The target is a DUF1376 domain-containing protein from Burkholderiaceae, and the binder is an antibody Fv. H: marks its heavy chain and L: its light chain, each numbered straight through from its first residue.

Target sequence: MKLPFRQLDIGERIERTLHLSIAEIGTLTFLEDLYWRTGELPPKSALETTYVARGGDPAVLAKVLKTYFPKRKAPHLDQDRAKAIAKIETNRVNGRKGGRPSTLKPEAAEADF

Starting design: VH: QVQLVQSGAEVKKPGSSVKVSCKASGGTFSNLLISWVRQAPGQGLEWMGWIAPSLRLTNYAQKFQGRVIITADESSNTAYMELNSLKSEDTAVYYCAKLLYSGPYSGGGYSLTGFDIWGQGTMVTVSS VL: DIVLTQTPLSLPVSLGDQASISCRSSQSVKDYYGFNSLHWYLQKPGQSPKLLIYKVSNRASGVPDRFSGSGSGTDFTLKISRVEAEDLGVYFCSQNRGLRSFTFGAGTKLELK

Computed backbone of the complex, before any changes:
């Protein structure tokens, strides 16, 4: 399931990344955004090729993947995705057309961006 | 290796203020997260707050909010903790401590941990 | 705040004994990435605390392998396989689930019978 929006506690994010370089923070953000949308990382070779083509250092990519995406998973994002998906399903059931599902996306937070 | 050296013992009257220093050597001060922890005689440890010097970012324990000010001077590699409106129950040893950074390659996918380097402690006695 | 409860508060031993110290948290100590941020310190008389174990089971630099940590959920244990004289002192567990709250157990005094 594709998810277009994610809520972040900005202060908490600053705090948990205080030990990272800017390159590491940028890499982590890039990977978390890709993972958040679909629940998985792109294939390894495609990810590396794209990252390097955008000027990334493959050594930094390898470091961040090993540290924050063990076995190419992000358990903390999986938990937050599950909450987001459950909220979308609850909104469809509670606020919709007497049990007839809409084909429209549940996009209360998609607006725009 | 990082070392933390604190200022000497102080005797204070109730209602006054104390400012304890913590000088770091052997590392890059701007990359350290310096925390303050106190211990009353015969008691356990109590976290007071921390500073990330290069960002001027601080966080204080709720109990000390409004009484504690943690600052840093990057030019001297020194952090400071100021405690105001002292009471007899503020009599304690005050420690500065560095948070352990395990780095991006440490096992477990997490690098901010406990306090791996501690200063020697500064005894502050508050008595009339 | 997360409350850490240590048992026992005093642990009399003979040299060579196995020692076991318990730390129970009032709630989860898992950080944003799902790792238990539960640590152990030793404070000898007249000294600063020294980090022994971080993130449940990782020995700090220079800590002998007779020290081991374990636990899951809210229950954590520090074990000393064979107590030596240099191991006497007060043991504290600690948590820092993120950087907004740090709490300590009340301590366990390991002392000779």
């Amino acid at each position: 399931m594709k998810l277009p929006f994610r809520q972040l506690d900005i202060g908490e994010r600053i705090e948990r990344t205080l030990h990272l370089s800017i390159a590491e923070i940028g890499t982590l953000t890039f990977l978390e955004d890709l993972y958040w949308r679909t629940g998985e990382l792109p294939p390894k070779s495609a990810l590396e090729t794209t990252y390097v083509a955008r000027g990334g250092d493959p050594a930094v990519l390898a470091k961040v993947l090993k540290t924050y995406f063990p076995k190419r998973k992000a358990p903390h994002l999986d938990q937050d995705r599950a909450k987001a998906i459950a909220k979308i399903e609850t909104n469809r059931v509670n606020g919709r057309k007497g049990g007839r599902p809409s084909t429209l996306k549940p996009e209360a937070a998609e607006a725009d961006f | 290796q990082v070392q933390l050296v604190q200022s000497g013992a102080e005797v204070k009257k109730p209602g006054s203020s104390v400012k304890v220093s913590c000088k770091a050597s052997g590392g890059t001060f701007s990359n350290l997260l310096i925390s303050w922890v106190r211990q009353a005689p015969g008691q356990g440890l109590e976290w007071m707050g921390w500073i990330a010097p290069s960002l001027r970012l601080t966080n204080y324990a709720q109990k000390f909010q409004g009484r504690v000010i943690i600052t840093a001077d990057e030019s001297s590699n020194t952090a400071y903790m100021e405690l105001n409106s002292l009471k007899s129950e503020d009599t304690a040893v005050y420690y500065c401590a560095k948070l352990l950074y395990s780095g991006p390659y440490s096992g477990g996918g997490y690098s901010l941990t406990g306090f791996d380097i501690w200063g020697q402690g500064t005894m502050v006695t508050v008595s009339s | 705040d997360i409350v850490l409860t240590q048992t026992p508060l005093s642990l009399p031993v003979s040299l060579g004994d196995q020692a076991s110290i318990s730390c129970r948290s009032s709630q989860s100590v898992k950080d944003y990435y799902g790792f238990n941020s539960l640590h152990w310190y030793l404070q000898k008389p007249g000294q600063s605390p020294k980090l022994l174990i971080y993130k449940v089971s990782n020995r700090a630099s220079g800590v002998p392998d007779r020290f081991s940590g374990s636990g899951s959920g809210t229950d954590f244990t520090l074990k000393i396989s064979r107590v030596e004289a240099e191991d006497l002192g007060v043991y504290f567990c600690s948590q820092n689930r993120g950087l907004r709250s740090f709490t300590f157990g009340a301590g366990t005094k390991l002392e000779l019978k």

Nothing here has been tested in the lab: the structures and the effects on binding are all a model's predictions.

## Round 1: L:Y33->T

Problem: L:Y33 sits in CDR-L1, the first binding loop of the light chain. What happens if this large aromatic residue becomes a small threonine, L:Y33->T?

Solution: The change is predicted to diminish binding sharply, so the working design keeps L:Y33. The tyrosine hydrogen-bonds to the target's R16 and lies against the target's R16, Y68 and H76. The model can't place the threonine with confidence, so its contacts are unknown. A likely reason is that threonine has no aromatic ring to fill the space between those residues.

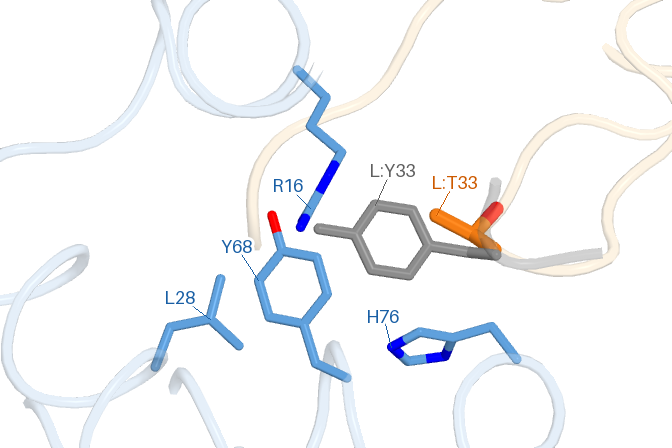
L:Y33 (gray) and its replacement T33 (orange), with the target's R16, L28, Y68 and H76 (blue). Each close-up shows one of several predicted models, with close polar atoms joined by dashes; a bond that most other predictions lack is treated as absent in the text.

## Round 2: L:Y32->F

Problem: Next door in CDR-L1, L:Y32->F removes only a hydroxyl group and leaves the ring. Does that hydroxyl matter?

Solution: Predicted affinity is lower with phenylalanine, and L:Y32 stays. The tyrosine hydrogen-bonds to the target's R6 and rests on the target's R16 and H76. The phenylalanine has no reliable modelled position, but it can't make a side-chain hydrogen bond, which probably accounts for at least part of the loss.

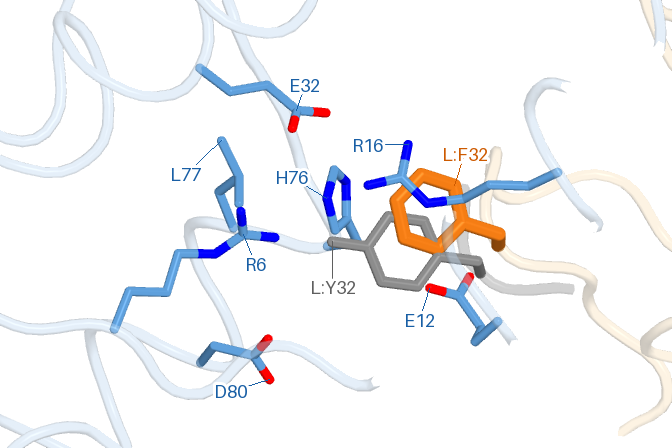
L:Y32->F beside the target's R6, E12, R16, E32, H76, L77 and D80.

## Round 3: L:Y33->Q

Problem: Back at L:Y33, glutamine is longer than threonine and can still hydrogen-bond. Is L:Y33->Q a workable substitute for the tyrosine?

Solution: This variant is predicted to bind more weakly, and the tyrosine is retained. What is given up is the same as in round 1: the hydrogen bond to the target's R16 and the packing on the target's R16, Y68 and H76. The glutamine's own position is uncertain. Since it is polar and of fair size, the missing aromatic ring again seems the likeliest reason.

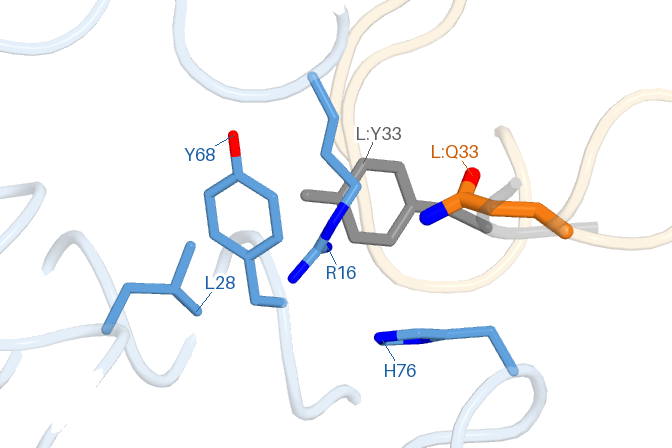
L:Y33->Q beside the target's R16, L28, Y68 and H76.

## Round 4: H:G109->F

Problem: H:G109 lies in CDR-H3, the long third loop of the heavy chain, and has no side chain. Can H:G109->F put a large aromatic group to use there?

Solution: Predicted affinity hardly moves, and the glycine stays. Neither residue holds a steady contact with the target. The phenylalanine adds bulk, but in the model that bulk doesn't settle on the target's surface, which fits the flat result.

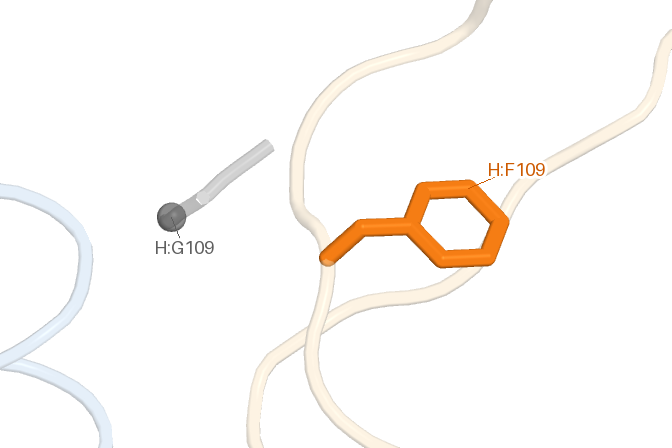
H:G109->F, where no target residue is close enough to be drawn.

## Round 5: L:R100->L

Problem: L:R100 is a positively charged residue in CDR-L3, the third light-chain loop. Can an uncharged, greasy leucine take its place, as L:R100->L?

Solution: Predicted affinity decreases by a wide margin, and the arginine remains. It forms salt bridges with the target's D9 and E15 and packs on the target's E12 and E15. The leucine can't be placed confidently. Whatever its position, it has no charge to offer this acidic patch, and that is the probable cause.

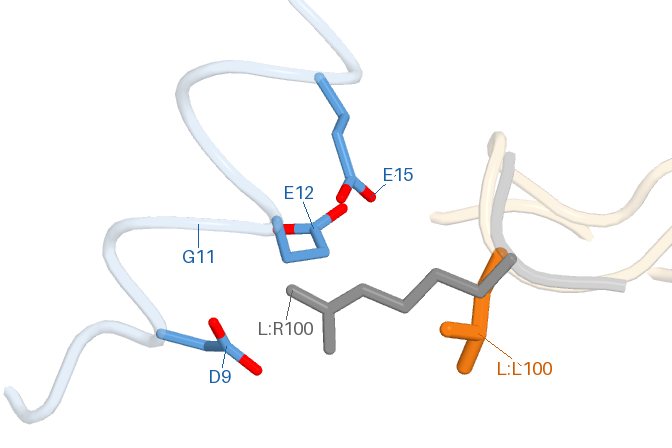
L:R100->L beside the target's D9, G11, E12 and E15.

## Round 6: H:Y110->S

Problem: H:Y110, also in CDR-H3, is a large aromatic residue. What follows from trimming it to a small serine, H:Y110->S?

Solution: The change is predicted to boost binding, and H:S110 joins the working design. The tyrosine only grazes the target's T67, and the serine has no steady contact at all. Little is lost, then, but these contacts don't show where the gain comes from.

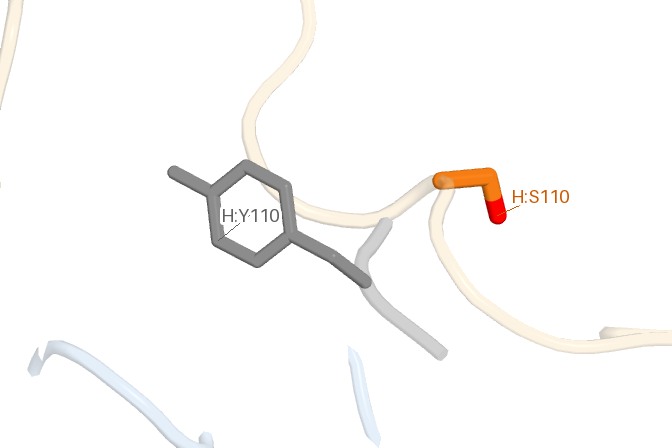
H:Y110->S, where no target residue is close enough to be drawn.

## Round 7: L:L99->V

Problem: L:L99 neighbors the arginine in CDR-L3. Does L:L99->V, a slightly smaller greasy side chain, do the same job?

Solution: The valine version is predicted to bind more weakly, so L:L99 stays. Both side chains pack on the target's E15. Elsewhere the variant even gains contacts: H:L33 packs on the target's L18, and the backbone of H:G109 hydrogen-bonds to the target's Y68. Valine's smaller size may cost some packing, but the contacts alone don't settle the matter.

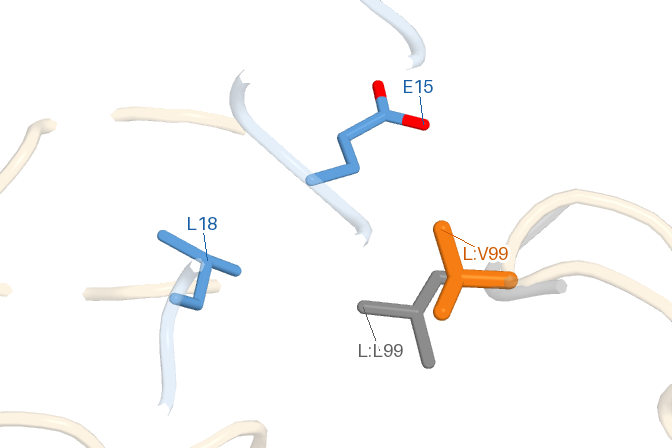
L:L99->V beside the target's E15 and L18.

## Round 8: H:L57->M/H:G108->H/L:Y33->D

Problem: Three changes arrive together: H:L57->M in CDR-H2, H:G108->H in CDR-H3 and L:Y33->D in CDR-L1. How does the combination fare?

Solution: Predicted affinity is lower, and none of the three is kept. H:L57 merely brushes the target's I14 and L18, and H:G108 has no steady contact. L:Y33 has the most to lose, with its hydrogen bond to the target's R16 and its packing on the target's R16, L28, Y68 and H76. None of the new residues has a dependable position. Aspartate's charge could suit R16, yet it brings no ring; still, the round can't say which change does the harm.

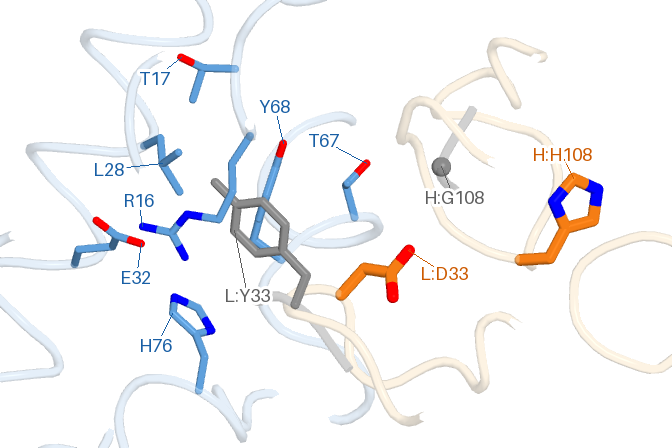
L:Y33->D and H:G108->H, with the target's R16, T17, L28, E32, T67, Y68 and H76.

## Round 9: L:Y32->N

Problem: Phenylalanine at L:Y32 kept the ring and dropped the polar group. L:Y32->N does the reverse. Is a polar group enough by itself?

Solution: Binding is predicted to fall steeply, and L:Y32 stays. The tyrosine's hydrogen bond to the target's R6 and its packing on the target's R16 and H76 are no longer assured, because the asparagine's position is unclear. Set beside round 2, this suggests that the ring and the hydroxyl both count.

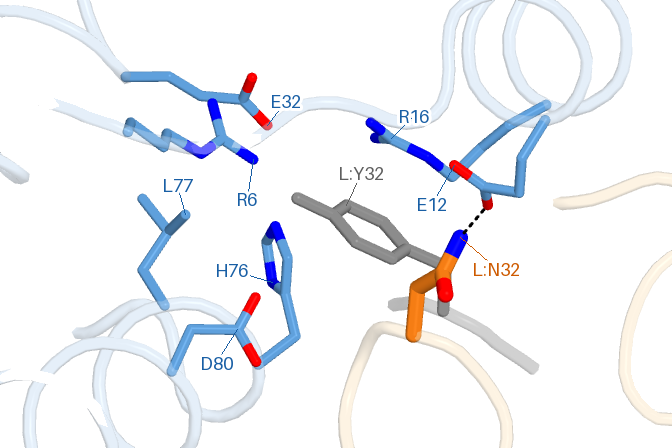
L:Y32->N beside the target's R6, E12, R16, E32, H76, L77 and D80.

## Round 10: H:Y101->L/H:S102->R/H:G107->D

Problem: Three CDR-H3 residues change at once: H:Y101->L, H:S102->R and H:G107->D. What does the loop gain or lose?

Solution: The trio is predicted to bind more tightly, and all three changes enter the working design. H:L101 grazes the target's L18 and H19 much as the tyrosine did, and position 107 has no steady contact before or after. H:R102 differs most: where the serine only skimmed L18 and H19, the arginine hydrogen-bonds to the backbone of the target's H19 and forms a salt bridge with the target's E24. The backbone of H:S111 also gains a hydrogen bond to H19. Opposite charges make H:R102 a plausible contributor, but the three were never separated.

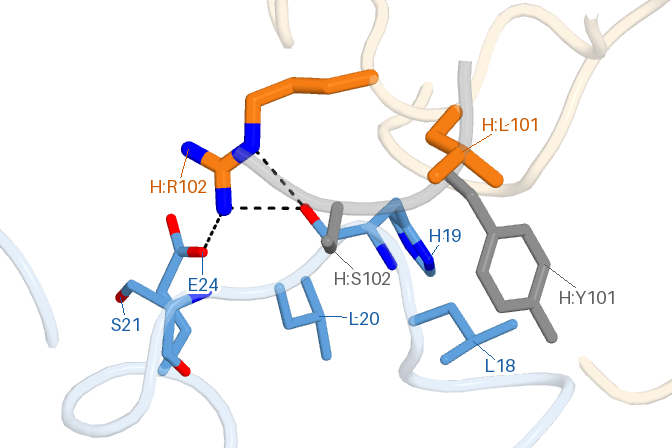
H:Y101->L and H:S102->R beside the target's L18, H19, L20, S21 and E24.

## Round 11: H:N59->Y/H:L101->H/H:S110->I

Problem: Now H:N59->Y in CDR-H2 is joined by H:L101->H and H:S110->I in CDR-H3. Is the set an improvement?

Solution: Predicted affinity decreases, and all three are dropped. H:I110 actually gains a good deal, packing on the target's L20, E24, K63, T67 and Y68, with backbone hydrogen bonds to the target's H19 and Y68. H:L55 and H:L100 also pick up packing, on L18 and H19. Against that, H:Y59 and H:H101 lose their predecessors' light touches, H:S111 loses its backbone hydrogen bond to H19, and L:R100 loses its salt bridge with the target's D9. These losses may outweigh the gains, though no single change can be blamed.

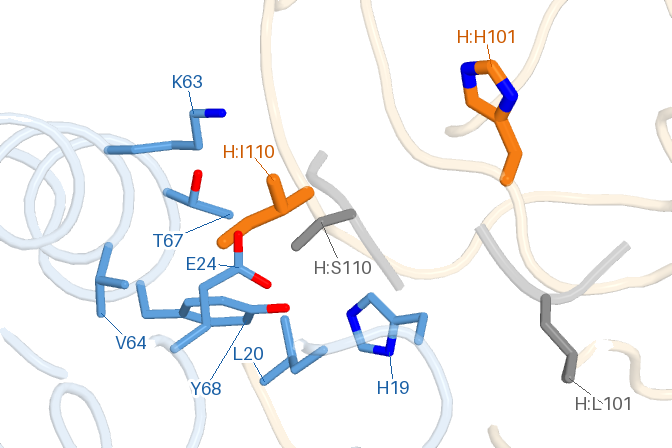
H:L101->H and H:S110->I beside the target's H19, L20, E24, K63, V64, T67 and Y68.

## Round 12: H:G109->I

Problem: Phenylalanine at H:G109 made little difference in the starting design. In the present one, what does a branched, greasy isoleucine do, as H:G109->I?

Solution: Predicted affinity increases, and H:I109 is carried forward. The glycine only skims the target's T67. The isoleucine packs on the target's L20, E24, K63, V64, T67 and Y68, while its backbone hydrogen-bonds to the target's H19 and Y68. L:Y32 also gains a hydrogen bond to the target's D80. A greasy side chain that reaches L20 and V64 probably helps, whereas the earlier phenylalanine found no steady contact.

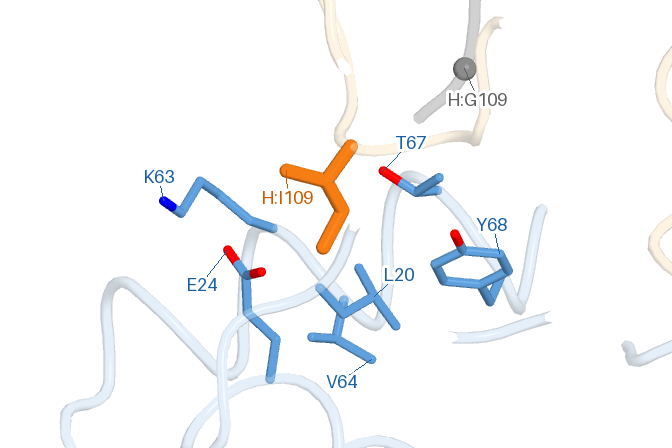
H:G109->I beside the target's L20, E24, K63, V64, T67 and Y68.

## Round 13: H:G108->D/H:T113->L

Problem: Two more CDR-H3 positions change together, H:G108->D and H:T113->L. Do they affect binding?

Solution: The pair is predicted to boost binding, and both changes are kept. The contacts don't explain why. H:G108 barely meets the target's T67, H:D108 has no steady contact, and position 113 has none with either residue.

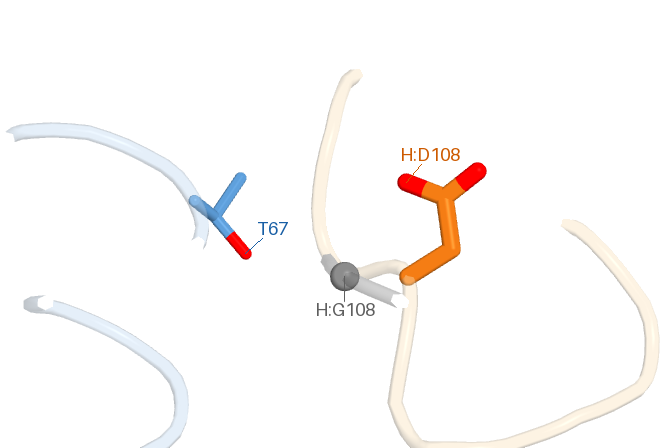
H:G108->D beside the target's T67.

## Round 14: H:G103->I

Problem: Isoleucine served well at position 109. Does H:G103->I, earlier in the same loop, do anything similar?

Solution: Predicted affinity is essentially unchanged, so the glycine stays. Neither residue makes a steady contact, and a greasy side chain that doesn't settle on the target has little to contribute.

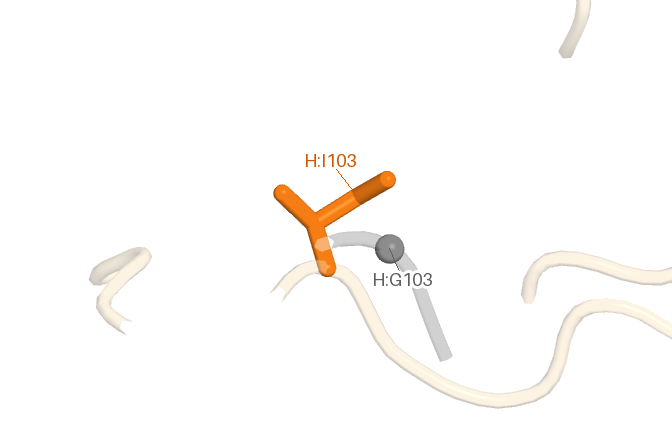
H:G103->I, where no target residue is close enough to be drawn.

## Round 15: H:R102->I/H:S110->N/L:Y32->I

Problem: This round swaps H:R102->I and H:S110->N in CDR-H3 and L:Y32->I in CDR-L1. Can the interface absorb all three?

Solution: The combination is predicted to bind far more weakly, and the working design is unchanged. H:R102 has its salt bridge with the target's E24 and its hydrogen bond to the backbone of H19, despite the like charge of the target's K63 nearby. L:Y32 hydrogen-bonds to the target's R6 and D80 and packs on R16 and H76. H:S110 has only light touches. No replacement is placed confidently, but isoleucine can supply neither arginine's charge nor tyrosine's hydrogen bonds, a likely though unseparated cause.

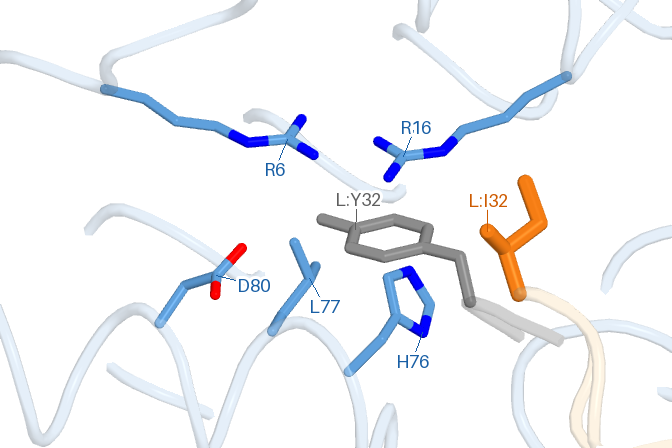
L:Y32->I beside the target's R6, R16, H76, L77 and D80.

## Round 16: H:S106->P/L:Y32->W

Problem: H:S106->P in CDR-H3 comes with L:Y32->W, which trades one aromatic residue for a larger one. Is a bigger ring a fair exchange?

Solution: Predicted affinity is lower, and neither change is adopted. Position 106 just touches the target's K63 either way. The tryptophan packs on the target's R16, H76 and L77, but the hydrogen bonds to R6 and D80 are gone. Their loss may explain the drop, though H:S106->P can't be ruled out.

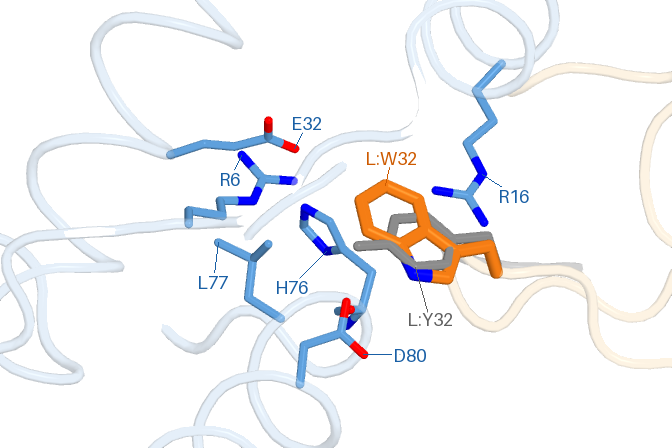
L:Y32->W beside the target's R6, R16, E32, H76, L77 and D80.

## The design that comes out ahead

The best design is the one completed in round 13. It is predicted to bind far more tightly than the start, and it carries H:Y101->L, H:S102->R, H:G107->D, H:G108->D, H:G109->I, H:Y110->S and H:T113->L, with the light chain untouched.

Best design: VH: QVQLVQSGAEVKKPGSSVKVSCKASGGTFSNLLISWVRQAPGQGLEWMGWIAPSLRLTNYAQKFQGRVIITADESSNTAYMELNSLKSEDTAVYYCAKLLLRGPYSDDISSLLGFDIWGQGTMVTVSS VL: DIVLTQTPLSLPVSLGDQASISCRSSQSVKDYYGFNSLHWYLQKPGQSPKLLIYKVSNRASGVPDRFSGSGSGTDFTLKISRVEAEDLGVYFCSQNRGLRSFTFGAGTKLELK

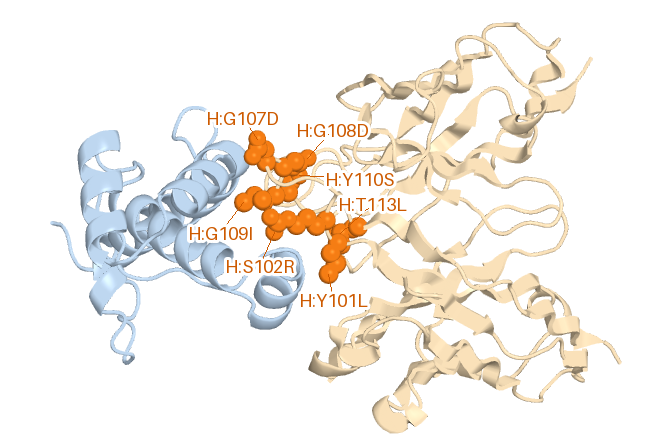
The whole complex, target pale blue and binder pale orange, with the side chains that differ from the start as orange spheres.

## What this target wants from a binder

The predictions favor a light chain that keeps its tyrosines. L:Y32 appears to need both ring and hydroxyl, to pack on the target's R16 and H76 and hydrogen-bond to R6 and D80; phenylalanine and asparagine each lower predicted affinity alone, and isoleucine and tryptophan do so in combinations. L:Y33 calls for an aromatic residue against R16, Y68 and H76, since threonine and glutamine both fall short.

At L:R100 they favor a positive charge facing the target's acidic E12 and E15, and at L:L99 leucine over valine.

In CDR-H3, a greasy isoleucine at H:109 suits the patch around the target's L20, V64 and Y68. An arginine at H:102 looks well matched to E24, although it was only tried alongside other changes. Serine is favored over tyrosine at H:110, for reasons the contacts don't reveal, and the gains that came with H:D108 and H:L113 are just as unexplained.

What to avoid is removing charge opposite the target's acids, giving up the light-chain tyrosines, or expecting bulk to help where it finds no steady contact, as with phenylalanine at H:109 or isoleucine at H:103. Nor do added contacts guarantee a gain, as round 11 shows.